The target is the addiction module toxin RelE from Clostridia.

Target sequence: MKVLYNIIYPEQFYSTKIYTHPKFEEELKNILEYSGYKEKFIRMYRQRLKFLEEYQNQCYKKRDWFEILKKTDGLYSMKFKGSKNIRIIFKFTGYNKQNIALLLCTFEEKNSKNNSKSSYKEAINIAEERLDEIRELLD

Starting binder sequence: PSFAEQLNAILERVARTRARMVELVEAGDLAGLERLLDQHLAFGRDEVDPLYDRVKAAGGDPDVEFHARVANAAYSQLKFFLLYLVMVLRRQ

Predicted structure:
Amino acid sequence: MKVLYNIIYPEQFYSTKIYTHPKFEEELKNILEYSGYKEKFIRMYRQRLKFLEEYQNQCYKKRDWFEILKKTDGLYSMKFKGSKNIRIIFKFTGYNKQNIALLLCTFEEKNSKNNSKSSYKEAINIAEERLDEIRELLD
Amino acid sequence: PSFAEQLNAILERVARTRARMVELVEAGDLAGLERLLDQHLAFGRDEVDPLYDRVKAAGGDPDVEFHARVANAAYSQLKFFLLYLVMVLRRQ
Repeated sequence: MKVLYNIIYPEQFYSTKIYTHPKFEEELKNILEYSGYKEKFIRMYRQRLKFLEEYQNQCYKKRDWFEILKKTDGLYSMKFKGSKNIRIIFKFTGYNKQNIALLLCTFEEKNSKNNSKSSYKEAINIAEERLDEIRELLD
Repeated sequence: PSFAEQLNAILERVARTRARMVELVEAGDLAGLERLLDQHLAFGRDEVDPLYDRVKAAGGDPDVEFHARVANAAYSQLKFFLLYLVMVLRRQ
């Protein structure tokens, strides 16, 4: 298995409240390398991470950046708009006796309603599988 | 040594441990990763946690307190990755 480093997260933003699943970091890197969008994305990502750090589970009140995913077990979506519509699925959970936001997976939302609905379904399944994979590491 | 010097030493060691972790993963060396995890856990128990407690007890300097939170976060995030890697490799 390839070891993933979040060059955006640990090097450019320090938080005790936001963690990443190792597979999420490789997914995000791949999407950005194909996009030509990397520098603009990094600015938005840092802004959204700073907001998430401060507001935690109240982040959904900034509706253009976050939403709660209905009919899921507490999954949230972090939203990025631009030439590509990137989404990050995350959940608040316990780790190391602290409440954290765990970034689980990322995907590009397609423009058509049918493709977007299918993309969310696939991403939610991946996020839930990753939570199950690491559940014994969480509080 | 000052709190700043001790906190920087934690950050430097975390960086070295991360580099070593990458080498061991590339080699497929599970026993090495298990040993590295044990060393990292002992480092947390014996050095990181007590220093963090001393910084909090001293209080009164928000720059030192922020520095300590950064060092503790770096330690804890590497611990999470090491736990994950050992868990995954043991299941194979």

All structures and binding effects described here are computed, not measured.

## Trial 1: A19L

The starting binder is the first parent sequence. Its A19, in helix 1, has no steady contact with the target. A19L is predicted to be very damaging, leaving no reliable binding pose, and is dropped. The contacts do not explain why.

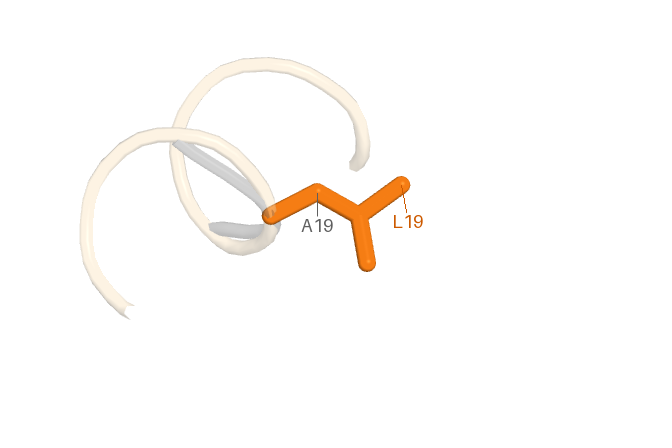
A19L overlaid on the parent pose, with the old side chain gray and the new one orange; target residues, blue in close-ups, are too distant to appear. Each close-up shows one of several predicted models, with close polar atoms joined by dashes; some don't hold up in repeat predictions, and the text doesn't count them.

## Trial 2: V70M and Y84H

In binder helix 3, V70 touches target Y14, while Y84 meets target H21, P22, E133 and I134 and hydrogen-bonds to E133. With V70M and Y84H, the modelled interface deteriorates sharply. No dependable pose remains, perhaps because histidine covers less surface than tyrosine, though methionine may also contribute.

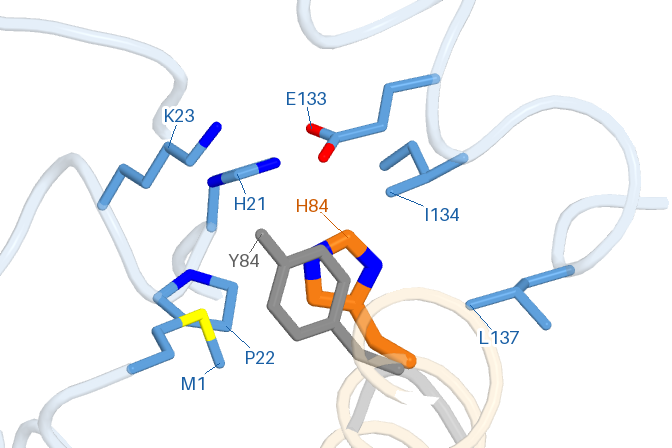
Y84H overlaid on the parent pose, near target H21, P22, E133 and I134.

## Trial 3: R18K and K79M

Binder R18, in helix 1, grazes target Y5, and K79, in helix 3, hydrogen-bonds to target N96. Combining R18K and K79M is predicted to be highly damaging, and the binder's placement becomes uncertain. Methionine cannot replace lysine's hydrogen bond, which may be part of the cost.

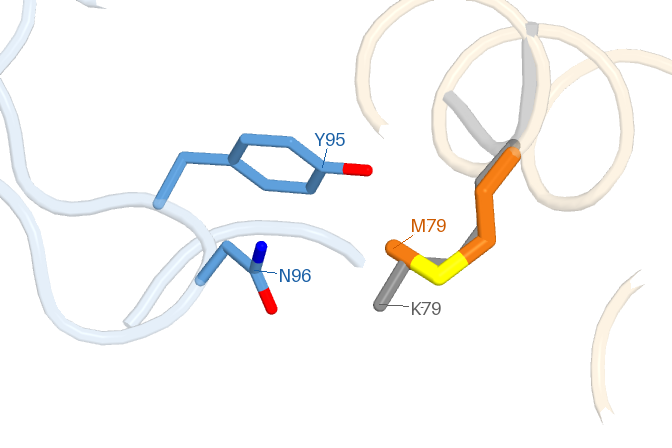
K79M overlaid on the parent pose, beside target Y95 and N96.

## Trial 4: S76N and L83K

In helix 3, binder S76 touches target Y19 and hydrogen-bonds to N96, while binder L83 rests against target L137. With S76N and L83K the modelled interface improves, and both mutations enter the parent sequence.

N76 keeps serine's contacts and adds a backbone hydrogen bond with target Y95. K83 still touches target L137, now joined by binder Y84, while binder M87 loses target I134. The added bond may explain the gain, but neither mutation is tested alone.

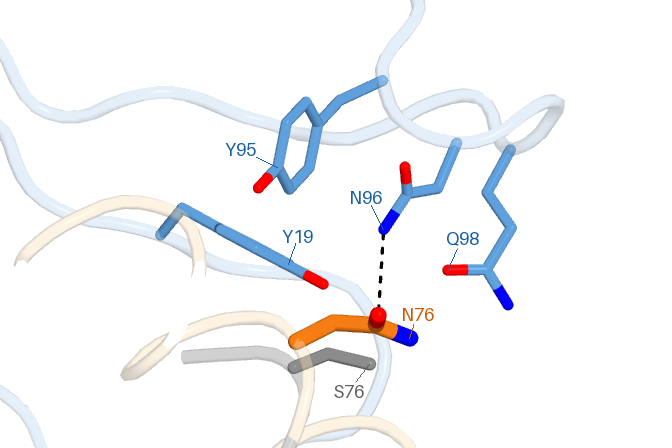
S76N with target Y19, Y95 and N96.

## Trial 5: R69V

R69V shortens a helix 3 side chain that lies against target T16. The modelled interface deteriorates greatly. Valine only brushes T16, although binder M87 regains target I134. The short, branched side chain probably reaches the T16 loop poorly.

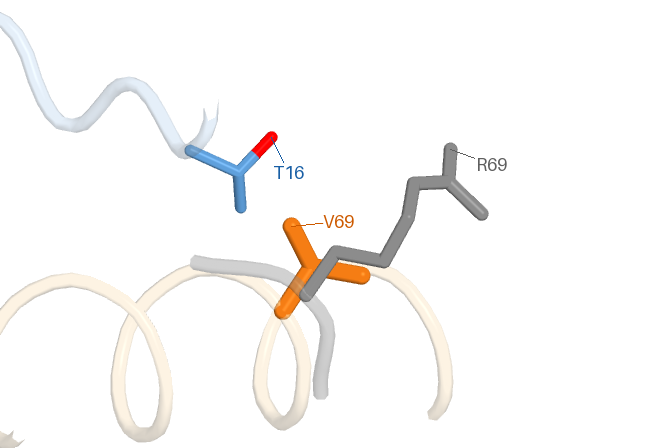
R69V beside target T16.

## Trial 6: R18L, E26M and F80N

In this parent sequence, R18 touches target Y5, hydrogen-bonds to its backbone and forms a salt bridge with target E25. Binder E26, also in helix 1, has no steady partner. F80, in helix 3, contacts target Y95, L102, I134 and L137, with a backbone hydrogen bond to Y95.

Together, R18L, E26M and F80N are predicted to be severely damaging, and no credible pose emerges. Placing polar asparagine in a hydrophobic patch is one plausible cause, and losing the salt bridge is another.

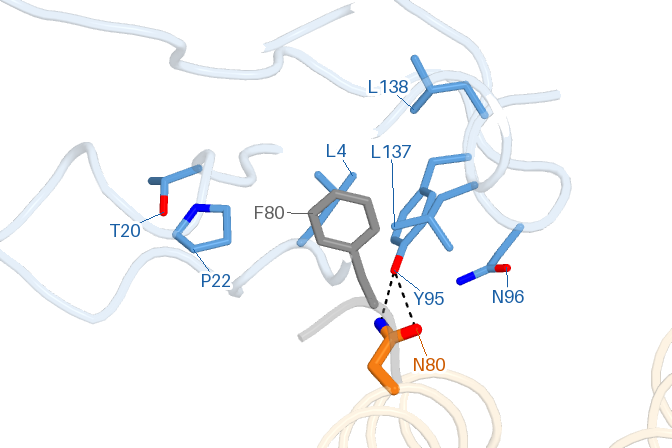
F80N with target Y95, N96 and L137.

## Trial 7: N76V, K79V and Y84L

Binder N76 contacts target Y19 and Y95 and, like K79, hydrogen-bonds to target N96. Binder Y84 spans target H21, P22, E133, I134 and L137. Under N76V, K79V and Y84L, the modelled interface deteriorates badly and the pose is unresolved. All three replacements lack side-chain hydrogen-bonding groups, which probably matters here.

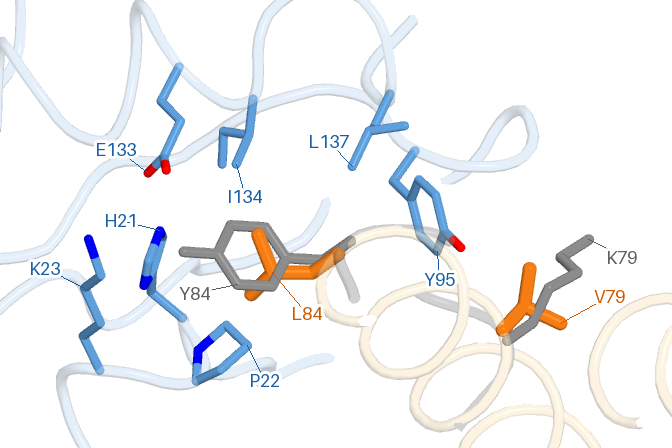
Y84L and K79V overlaid on the parent pose, near target P22, Y95 and E133.

## Trial 8: V22E, A73R and N76G

Binder V22, in helix 1, touches target V3. In helix 3, A73 touches target T16, and N76 engages target Y19, Y95 and N96. The combination of V22E, A73R and N76G is predicted to be strongly advantageous and becomes the parent sequence.

R73 extends across target S15, T16 and Y19 and hydrogen-bonds to the I18 backbone. E22 only skims target K2 and Y5, and G76 retains just the backbone bond with target Y95. Binder F80 loses target L102, and binder Y84 loses target E133. Arginine's reach and hydrogen bonding are the likeliest benefit, though the trial does not isolate them.

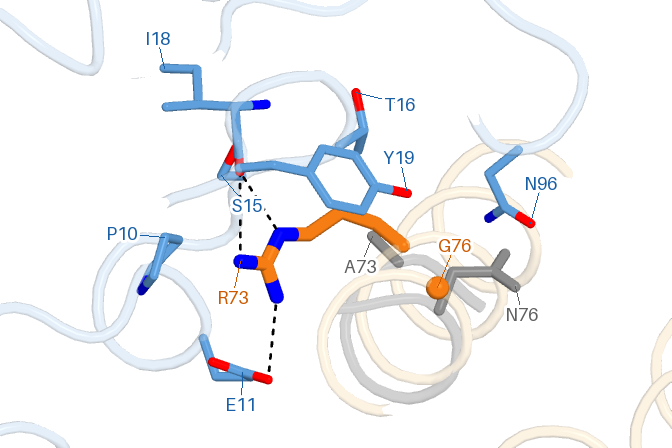
A73R and N76G with target S15, T16, I18, Y19 and N96.

## Trial 9: R73I

R73I replaces the arginine that contacts target S15, T16, I18 and Y19. The mutation is predicted to be very damaging, with no trustworthy pose. Isoleucine presumably fails because it is shorter and its side chain cannot donate a hydrogen bond.

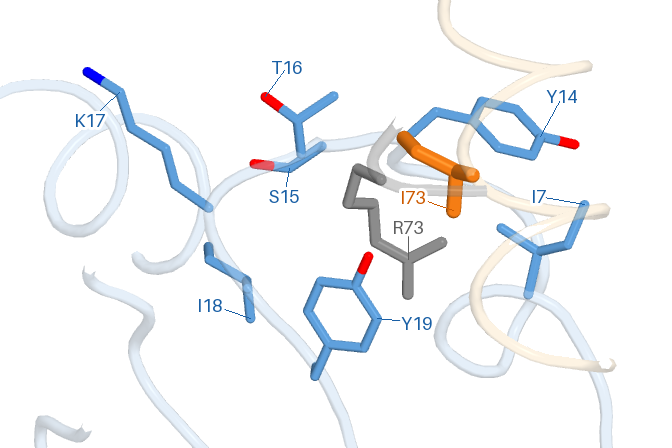
R73I with target S15, T16, I18 and Y19.

## Trial 10: R73P and F81Y

R73P changes the same arginine, while F81Y adds a hydroxyl to a helix 3 ring touching target P22 and E25. The modelled interface deteriorates markedly, and the pose shifts.

Y81 keeps target P22 and hydrogen-bonds to T20 and E25, but P73 retains only target S15 and T16. Binder F66 and R69 lose target T16, and Q77 loses its bond to the target T20 backbone. Proline may distort the helix enough to outweigh the new bonds.

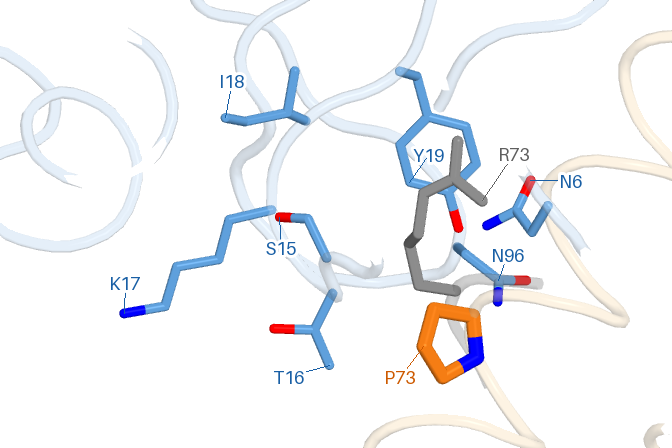
R73P with target S15, T16, I18 and Y19.

## Trial 11: R69Y

Binder R69 still lies against target T16. R69Y is predicted to be highly damaging, leaving the pose in doubt. Since valine also fares poorly, this position may need arginine's flexibility or charge more than bulk.

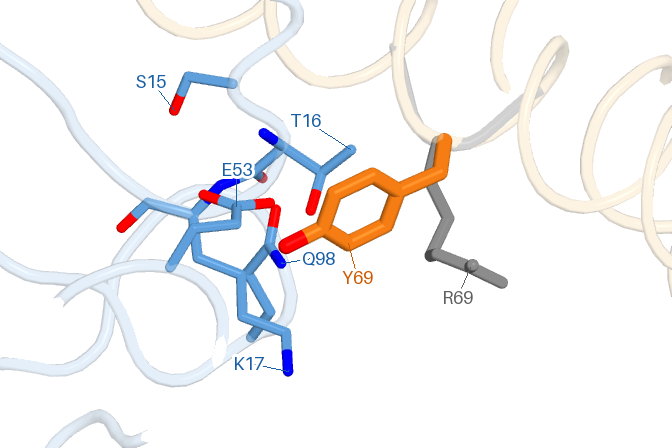
R69Y overlaid on the parent pose, near target S15, T16 and K17.

## Trial 12: R18Y

Binder R18 now simply rests against target Y5. With R18Y, the modelled interface deteriorates steeply and has no well-defined arrangement. A rigid ring may fit worse than flexible arginine, but this modest contact hardly explains so large an effect.

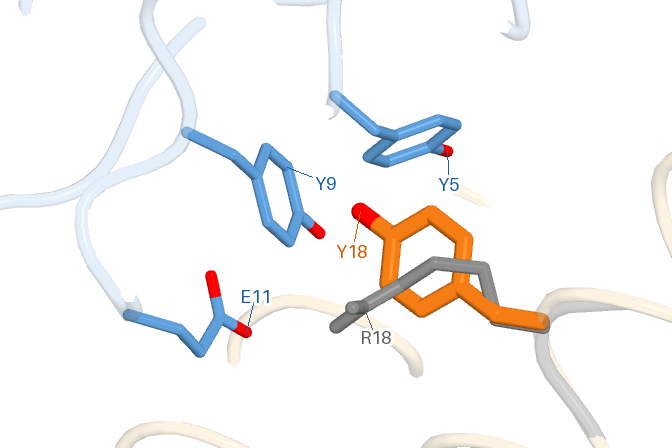
R18Y overlaid on the parent pose, near target Y5, Y9 and E11.

## Trial 13: R73M and F80Y

Binder R73 bonds to the target I18 backbone, and F80 nestles among target Y95, I134 and L137. Pairing R73M with F80Y is predicted to be severely damaging, and the binder cannot be placed reliably. Either losing arginine's hydrogen bond or pushing a hydroxyl into the hydrophobic patch could be responsible.

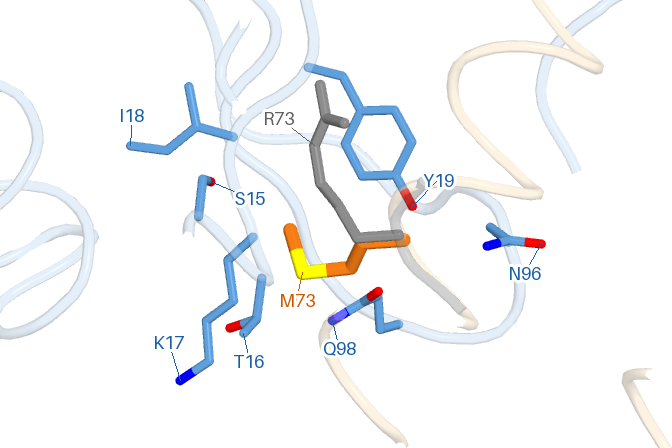
R73M overlaid on the parent pose, near target T16, I18 and Y19.

## Trial 14: Q77L and K83H

Binder Q77, in helix 3, touches target Y19 and hydrogen-bonds to the backbone and side chain of T20. Binder K83 touches target L137. After Q77L and K83H, the modelled interface deteriorates greatly, without a convincing pose. Leucine cannot reproduce glutamine's bonds, a likely contributor.

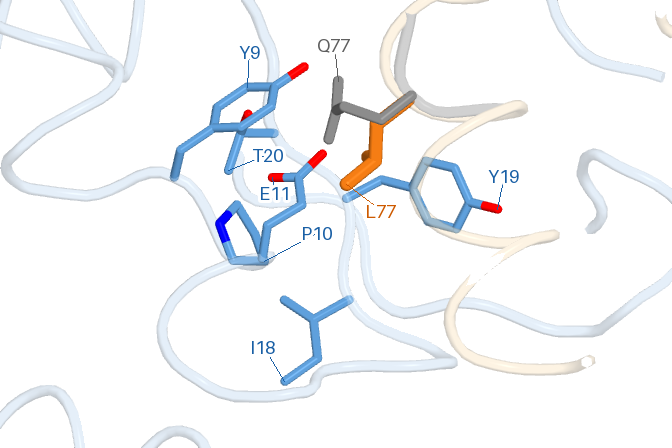
Q77L overlaid on the parent pose, near target Y19 and T20.

## Trial 15: Q77T, F80S and K83M

Binder Q77 bonds to target T20, F80 meets target Y95, I134 and L137, and K83 shares L137. Q77T, F80S and K83M are jointly predicted to be very damaging. The pose is uncertain, possibly because threonine falls short of T20 and serine leaves the hydrophobic patch uncovered.

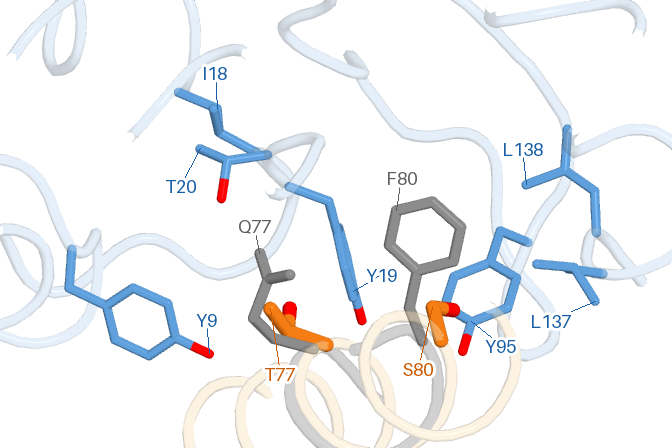
F80S and Q77T overlaid on the parent pose, near target T20, Y95 and L137.

## Trial 16: R18W, Q77S and K83R

R18W, Q77S and K83R alter the binder's contacts with target Y5, with Y19 and T20, and with L137, respectively. The modelled interface deteriorates sharply, and no clear pose results. Tryptophan may be too bulky or serine too short, but their effects cannot be separated.

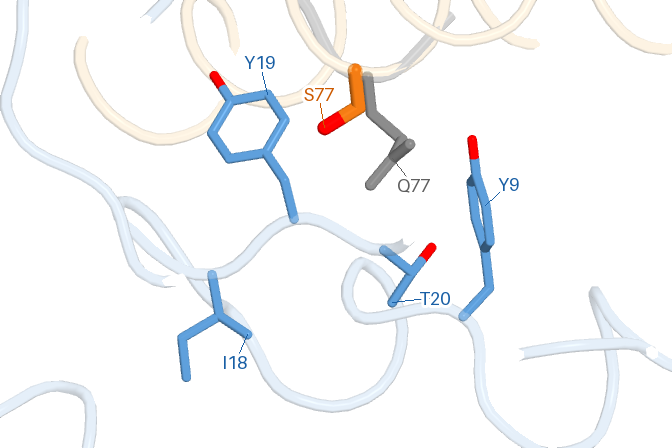
Q77S overlaid on the parent pose, near target Y19 and T20.

## Trial 17: R73M, A74L and F81V

In helix 3, R73 contacts target S15, T16, I18 and Y19, A74 has no steady partner, and F81 touches target P22 and E25. The set of R73M, A74L and F81V is predicted to be strongly damaging.

M73 keeps target S15, T16 and Y19 and makes a backbone hydrogen bond with Y19, but loses I18. Neither L74 nor V81 holds a target contact, and Q77 loses its bonds to target T20. These losses apparently outweigh a new salt bridge from binder D53 to target K97 and hydrogen bonds from binder N72 to target N96.

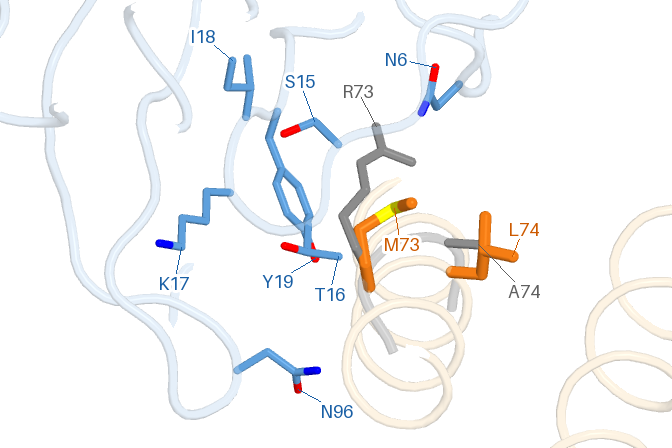
R73M and A74L with target S15, T16, I18 and Y19.

## Trial 18: A74I and Y84R

Binder A74 makes no lasting contact, whereas Y84 lies against target H21, P22, I134 and L137. With A74I and Y84R, the modelled interface deteriorates severely and lacks a reliable pose. Charged arginine may suit this largely nonpolar surface poorly, and isoleucine could crowd its neighbours.

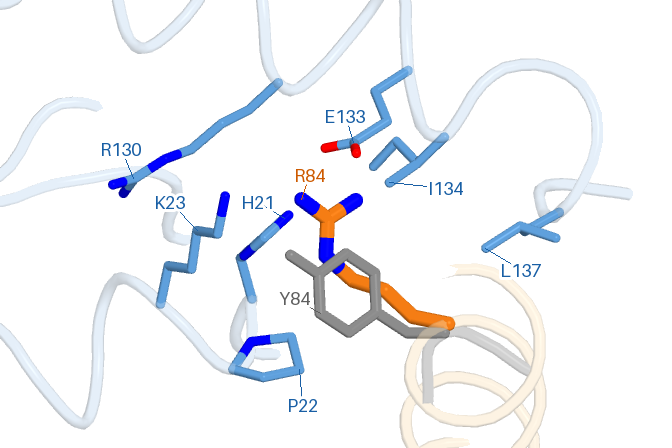
Y84R overlaid on the parent pose, near target H21, P22, I134 and L137.

## Trial 19: G76N

Binder G76 offers only a backbone hydrogen bond with target Y95. Restoring asparagine through G76N is predicted to be advantageous, and the mutation is kept.

N76 preserves that bond, touches target Y19 and N96 and hydrogen-bonds to N96, although binder Y84 loses target L137. The amide probably suits this polar loop, suggesting that trial 8 gains through V22E, A73R or both, despite the glycine.

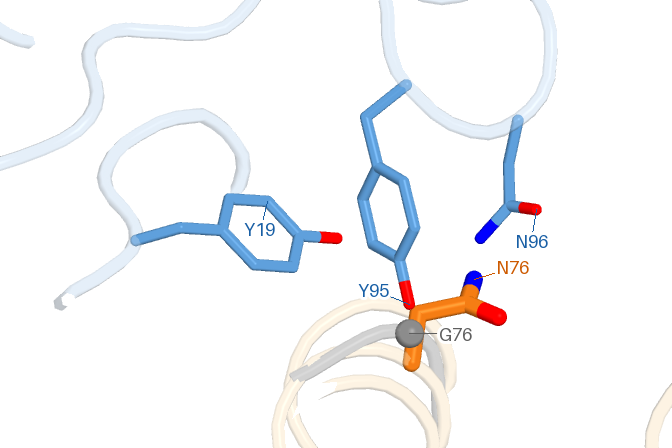
G76N with target Y19, Y95 and N96.

## What the predictions favor

The trial 19 variant ranks best, with a modelled interface far better than the starting one. It carries V22E, A73R, S76N and L83K.

Final binder sequence: PSFAEQLNAILERVARTRARMEELVEAGDLAGLERLLDQHLAFGRDEVDPLYDRVKAAGGDPDVEFHARVANRAYNQLKFFLKYLVMVLRRQ

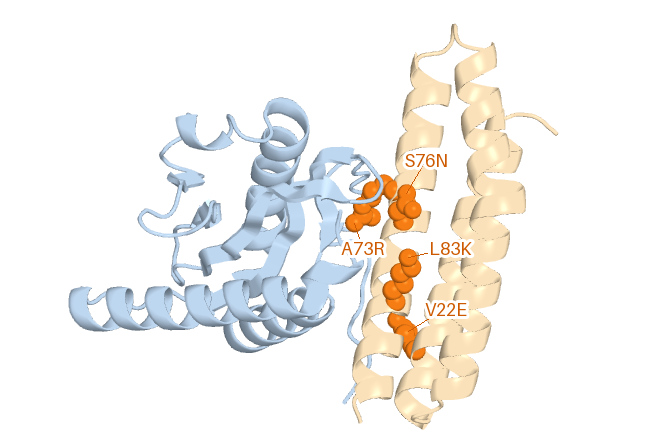
The final complex, with the target pale blue, the binder pale orange and side chains that differ from the start as orange spheres.

Binder helix 3 carries the modelled interface. Along its polar stretch, the predictions favor arginine at 73, which in the final model hydrogen-bonds to target Y9 and the backbones of I7 and I18. They also favor glutamine at 77 for target T20, asparagine at 76 and lysine at 79 for target N96, and arginine at 69 against target T16.

Further along, they favor aromatic rings: F80 against target Y95, I134 and L137, F81 against target P22, and Y84 against target H21, P22 and I134. Support for positions 77 to 84 is less direct, because they change only in combinations.

The predictions argue against exchanging hydrogen-bonding side chains for hydrophobic ones, shrinking the aromatic residues or making them more polar, and placing proline in helix 3. Helix 1 also calls for care, since R18Y and A19L are each predicted to be very damaging despite little or no target contact.